Designing a minibinder against YjaZ

The target is YjaZ, a protein from Gammaproteobacteria, and the sequence used here may be a single domain of it. The binding site lies mostly on a set of strands and their neighboring loops, with aromatic and small nonpolar side chains flanked by histidines, lysines and arginines.

The target sequence is: MKQEVEKWRPFGHPDGDIRDLSFLDAHQAVYVQHHEGKEPLEYRFWVTYSLHCFTKDYEHQTNEEKQSLMYHAPKESRPFCQHRYNLARTHLKRTILALPESNVIHAGYGSYAVIEVDLDGGDKAFYFVAFRAFREKKKLRLHVTSAYPISEKQKGKSVKFFTIAYNLLRNKQLPQPSK

The starting binder, a helical protein of 68 residues, is: MTNEEKLKKIILELLYPDLTKEEIEEYSAAFEALIAEYKKTGNEDMAEYLKDMFTDALHEAEDRAEEQ

A model of the two together, with the target as the first chain:
Amino acid sequence: MKQEVEKWRPFGHPDGDIRDLSFLDAHQAVYVQHHEGKEPLEYRFWVTYSLHCFTKDYEHQTNEEKQSLMYHAPKESRPFCQHRYNLARTHLKRTILALPESNVIHAGYGSYAVIEVDLDGGDKAFYFVAFRAFREKKKLRLHVTSAYPISEKQKGKSVKFFTIAYNLLRNKQLPQPSK
Amino acid sequence: MTNEEKLKKIILELLYPDLTKEEIEEYSAAFEALIAEYKKTGNEDMAEYLKDMFTDALHEAEDRAEEQ
């Protein structure tokens, strides 16, 4: 989608330091599926990340606190979240690049999630990553909508990433709404 | 249908092509009312996920409607 952010400008944090966000810049991901006795299939995705991957609107923050943390993106503004930033910097791109080896679950039509374990500390031991996978004209797209810690694994029916990718390559249609 | 299932359905319906601005507004209002009720169940992680997906779908629907 041309409306998604391709390059994230750094955030000037009120503590005086600059938070680089270029690790969330849009990028290509190429996944190769091997089959015994067959030509490998190559899936080339254009990957984008939502503002929500590093922002959080906490109810306990005052308006003054939120304004000091506000990150302004083209379609919305949300308060910068150091905790989400730290987790995304450490885990998010690796999680996306490892999708073929991950336990991907259905989260809705066209939406999927991966839940990583081994977050250190706290009562939220899992890193939840949700994404949409879709075809836009002749380009495969992967848009990460959520990336944050959770306390319990979200239950869902498993699906292999290459099944998702193959269906998109075959130009299968998104489910139609019931109207 | 559970409230969770209703919320997911609205997100899916926002992804339908050729929605009018009025239809988008109707779906958005329905989502906001249901998510407020859903939050009372205490499942904050699912509520945040649903809001993230809704925001993404809403922005895409608004973009498509503006291109018409």

All structures here are computed, and the effect of each edit is judged from a prediction of the complex, with nothing measured in the lab.

The binder starts out meeting the target mainly through its third helix. Along it, Y49 rests on the target's A107, F128 and A130, while E48, D52 and D56 face basic and polar groups. Each design is made from the best design so far and compared with it.

The first design, L15F, is predicted to impair binding. L15, in the binder's first helix, has no consistent contact with the target, and with phenylalanine there the binder cannot be placed with confidence. The ring may be too bulky, but the contacts offer no explanation.

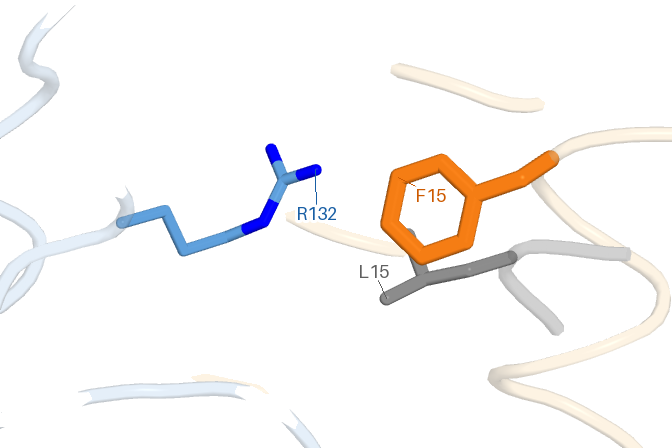
L15F near the target's R132, with the old side chain in gray, the new one in orange and the target in blue. Dashes in these pictures mark polar contacts in a single prediction; a bond that most other predictions lack is treated as absent in the text.

M46W is predicted to improve binding greatly. Methionine at this third-helix position only grazes the target's Q154, whereas tryptophan lies against both Q154 and F128. The binder's K8 also gains a hydrogen bond to the backbone of the target's A107. The broad ring probably covers surface that the slimmer methionine leaves open. This becomes the best design so far.

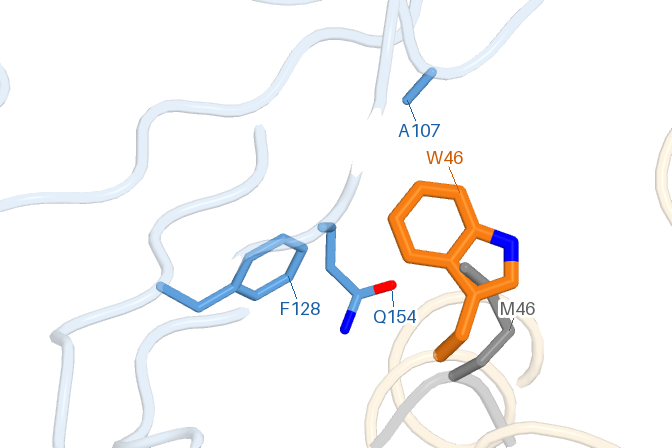
M46W with the target's A107, F128 and Q154.

E48R is predicted to be strongly deleterious. The binder's E48 forms salt bridges with the target's K56 and R84 and leans on Y148. With arginine, no reliable binding pose emerges, likely because a positive charge now faces the positive groups that the glutamate paired with.

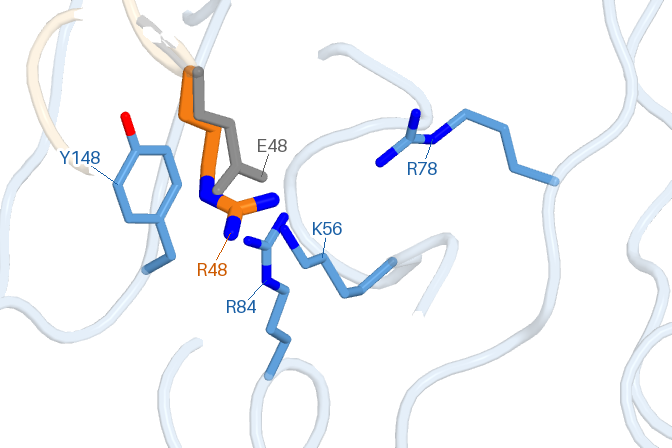
E48R laid onto the earlier pose, with the target's K56, R78, R84 and Y148.

Together, W46E and E67D are predicted to impair binding severely, and the binder's placement becomes uncertain. W46E swaps the ring lying on the target's F128 and Q154 for a charged group, while E67D shortens a residue at the end of the third helix that only brushes the target's M1. Losing tryptophan is the likelier cause, though the pair does not separate the effects.

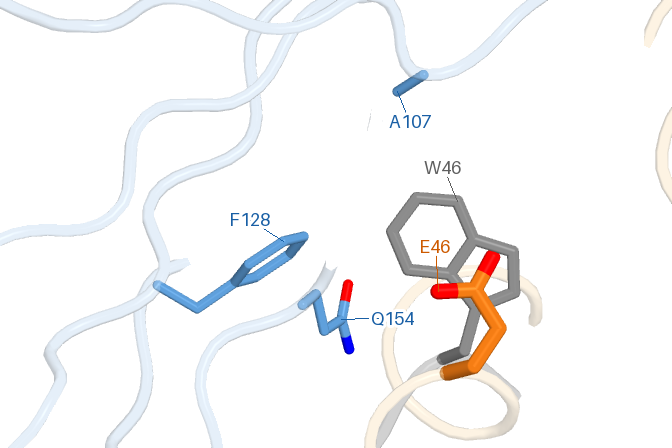
W46E with the target's A107, F128 and Q154.

With D56T, the predicted effect is strongly deleterious. The binder's D56 makes a salt bridge with the target's R132, hydrogen bonds to H143 and touches T145, although it also sits near the like-charged E4 of the target. Threonine yields no dependable pose, suggesting that the aspartate's partners outweigh that repulsion.

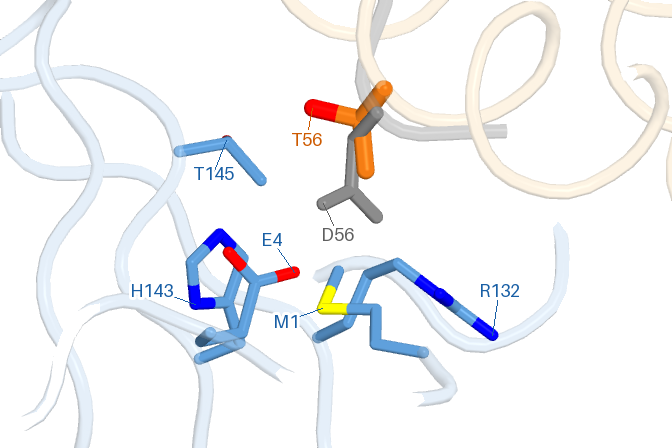
D56T among the target's E4, R132, H143 and T145.

D52Y is predicted to impair binding sharply. The binder's D52 nestles against the target's H52 and S146 and hydrogen bonds to both. Tyrosine leaves the complex without a well-defined arrangement, plausibly because it cannot reproduce the short carboxylate's hydrogen bonds.

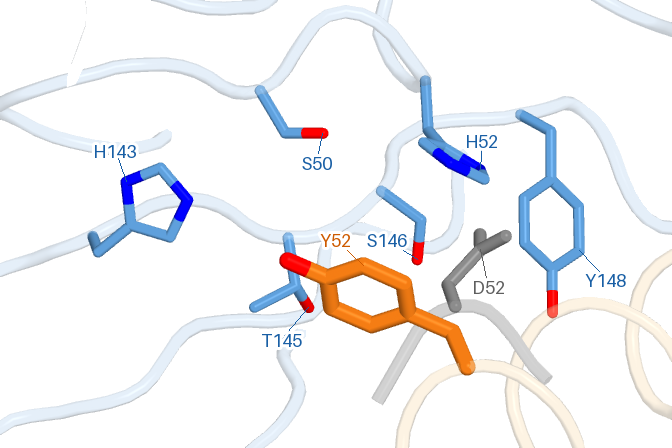
D52Y with the target's H52, T145, S146 and Y148.

For E48K, the prediction is a large loss of binding. As with arginine, the binder has no trustworthy pose once the glutamate's salt bridges to the target's K56 and R84 are removed. Both results fit a site that calls for negative charge.

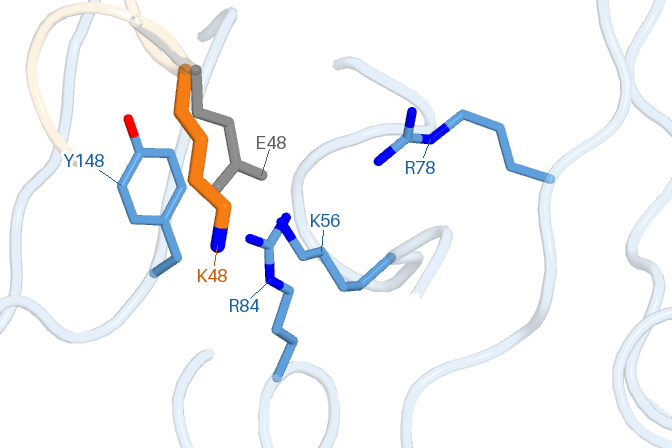
E48K laid onto the earlier pose, with the target's K56, R78, R84 and Y148.

The combination of D45Y and Y49F is predicted to be deleterious. Binder position 45 keeps its backbone hydrogen bond to the target's Y148 and its contact with I150, and the tyrosine adds hydrogen bonds to S151. F49 keeps Y49's contacts with the target's A107, F128 and A130, while the binder's D56 loses touch with T145. These small shifts do not clearly explain the decline, and this design alone cannot assign it to either edit.

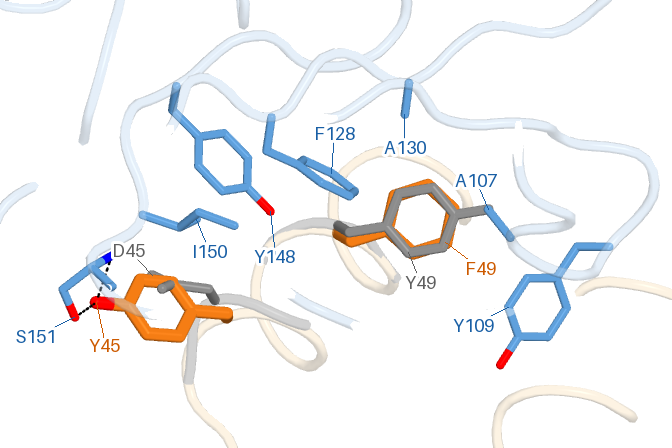
D45Y and Y49F with the target's A107, F128, A130, Y148, I150 and S151.

D52A is predicted to weaken binding greatly. Alanine cannot hydrogen bond through its side chain to the target's H52 and S146, and the binder again finds no settled position. Since a small replacement fares as poorly as a large one, the aspartate's polar interactions probably matter, beyond its size.

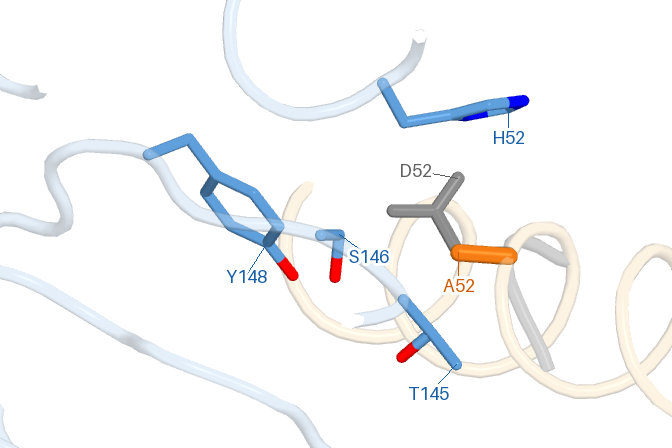
D52A with the target's H52, T145, S146 and Y148.

P17Q with E60V is predicted to be beneficial. Binder position 17, in a loop, has no lasting target contact as either proline or glutamine. In the third helix, E60 gives up a salt bridge with the target's R132, which valine scarcely reaches. The contacts do not account for the gain, and neither edit can take sole credit, but that salt bridge appears dispensable. Both edits join W46 in the best design so far.

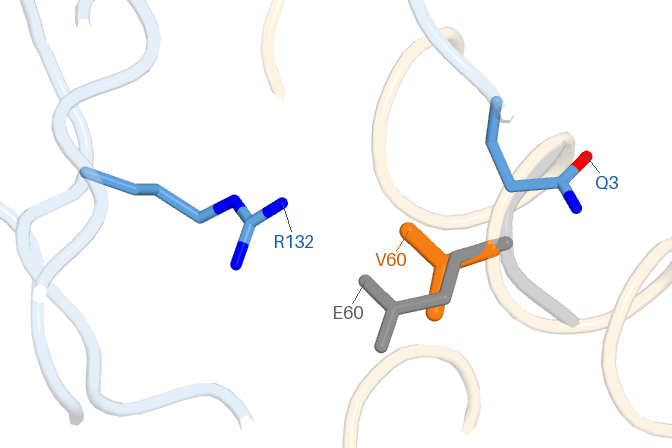
E60V with the target's Q3 and R132.

L15I is predicted to be neutral. In the best design so far, the binder's L15 now lies against the target's R132, and isoleucine touches Y109 instead. Trading one contact for another with a similar side chain seems to come out even, so leucine stays.

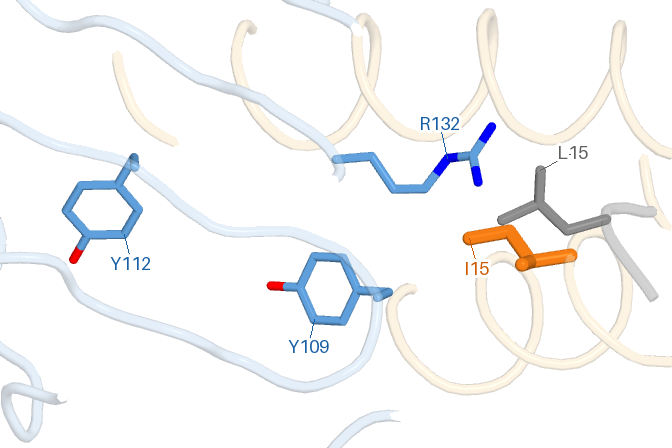
L15I with the target's Y109, Y112 and R132.

Pairing M53E with T55V is predicted to impair binding substantially. The binder's M53 rests on the target's T145, and glutamate instead hydrogen bonds to S111 and T145. T55 sits against the target's H52, whereas valine only skims E76. The binder shifts, and its H59 loses contact with E76. Placing a charge in a partly enclosed spot may cost more than the new hydrogen bonds return, but either edit could be responsible.

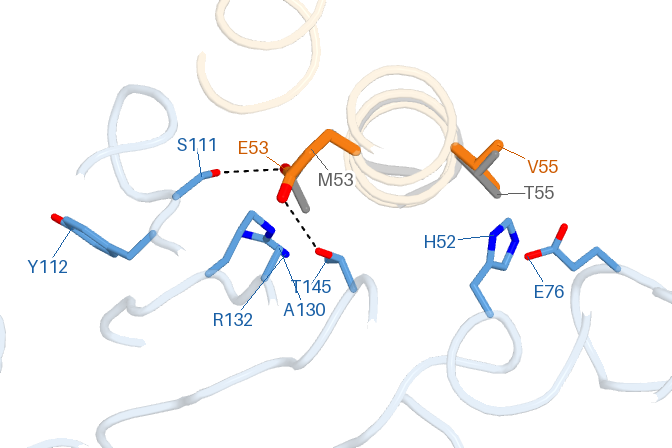
M53E and T55V with the target's H52, E76, S111 and T145.

A large drop in binding is predicted for E48A. The salt bridges to the target's K56 and R84 disappear, along with the contact on Y148, and the binder adopts another pose in which alanine just grazes the target's E59. Removing the charge is thus enough to do harm, which suggests that E48 actively anchors the helix.

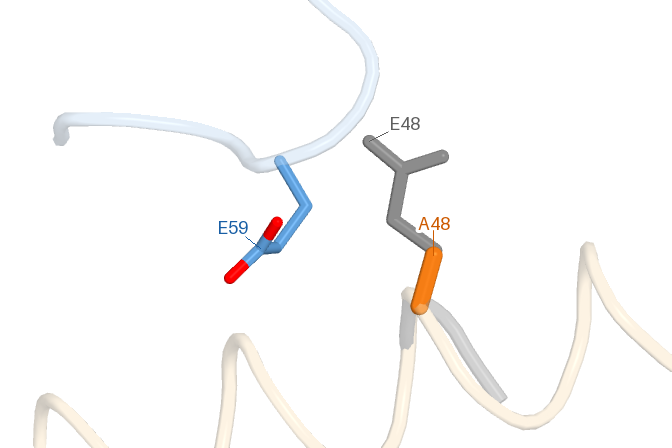
E48A, with the old binder laid onto the new pose, beside the target's E59.

Y49F on its own is predicted to be strongly beneficial. Phenylalanine keeps the contacts with the target's A107, F128 and A130 and the backbone hydrogen bond to Y148, and it also reaches V114. Without the hydroxyl, the ring presumably sits better in this nonpolar pocket. The binder's M53 leaves T145, but its E4 now hydrogen bonds to the target's Y109, K8 bonds to the backbone of G108, and Y16 settles on G110. This points to D45Y as the problem in the earlier pair, although that design also lacked Q17 and V60. F49 is carried forward.

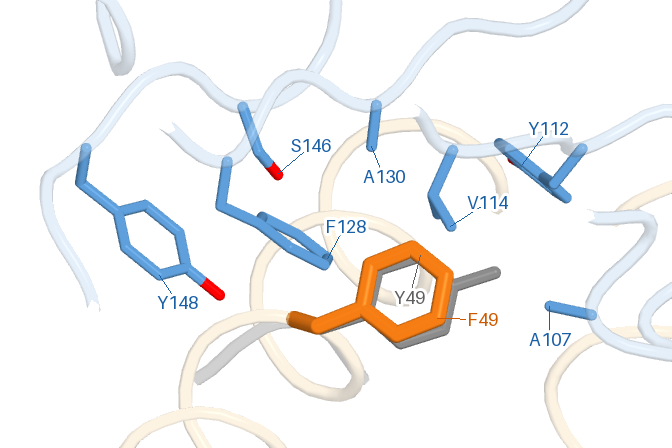
Y49F with the target's A107, V114, F128, A130 and Y148.

K51E is predicted to impair binding. Neither lysine nor glutamate at this third-helix position holds a contact with the target, so the effect is probably indirect. The binder's D63 and E67 pick up contacts at the target's N-terminus, but I11 loses Y109, and Y16 loses G110 and its hydrogen bond to the backbone of S111. The loosening of those contacts may explain the decline, and lysine stays.

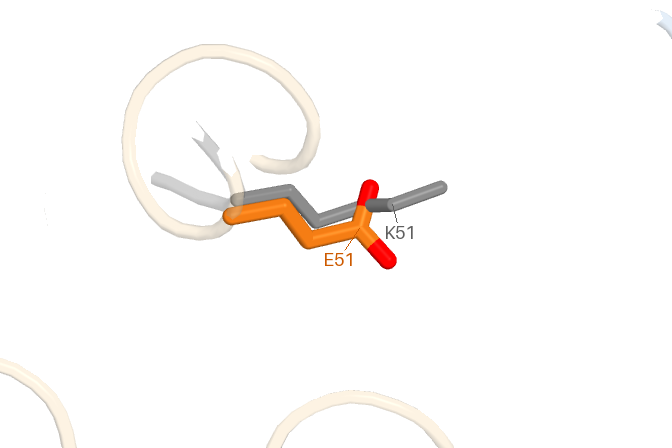
K51E, with no target residue close enough to be drawn.

The best design overall carries P17Q, M46W, Y49F and E60V. It has a confidently modelled interface and is predicted to bind far better than the starting design.

Its sequence is: MTNEEKLKKIILELLYQDLTKEEIEEYSAAFEALIAEYKKTGNEDWAEFLKDMFTDALHVAEDRAEEQ

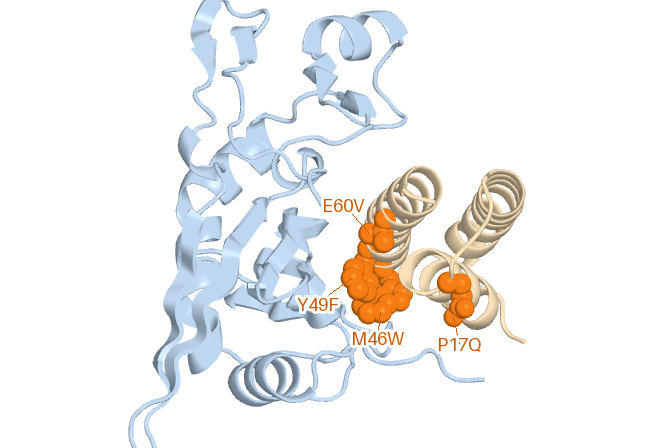
The final complex, with the target in pale blue, the binder in pale orange and the changed side chains as orange spheres.

The predictions favor a binder whose third helix combines aromatic packing with well-placed acids. Position 49 does best with phenylalanine, in the pocket formed by the target's A107, V114, F128 and A130. Position 46 favors tryptophan, which in the final model rests on the target's Q154. Among the acids, E48 pairs with the target's K56 and R84, D52 with H52 and S146, and D56 with R132. The binder's K8, I11, L12 and Y16 extend the interface over the target's loop from G108 to S111, and either leucine or isoleucine suits position 15.

The predictions argue against replacing those acids, whether by reversing or removing the charge, and against phenylalanine at 15 or glutamate at 51. They also disfavor W46E, D45Y, M53E and T55V, though these appear only in pairs. Added hydrogen bonds alone do not ensure better predicted binding on this surface.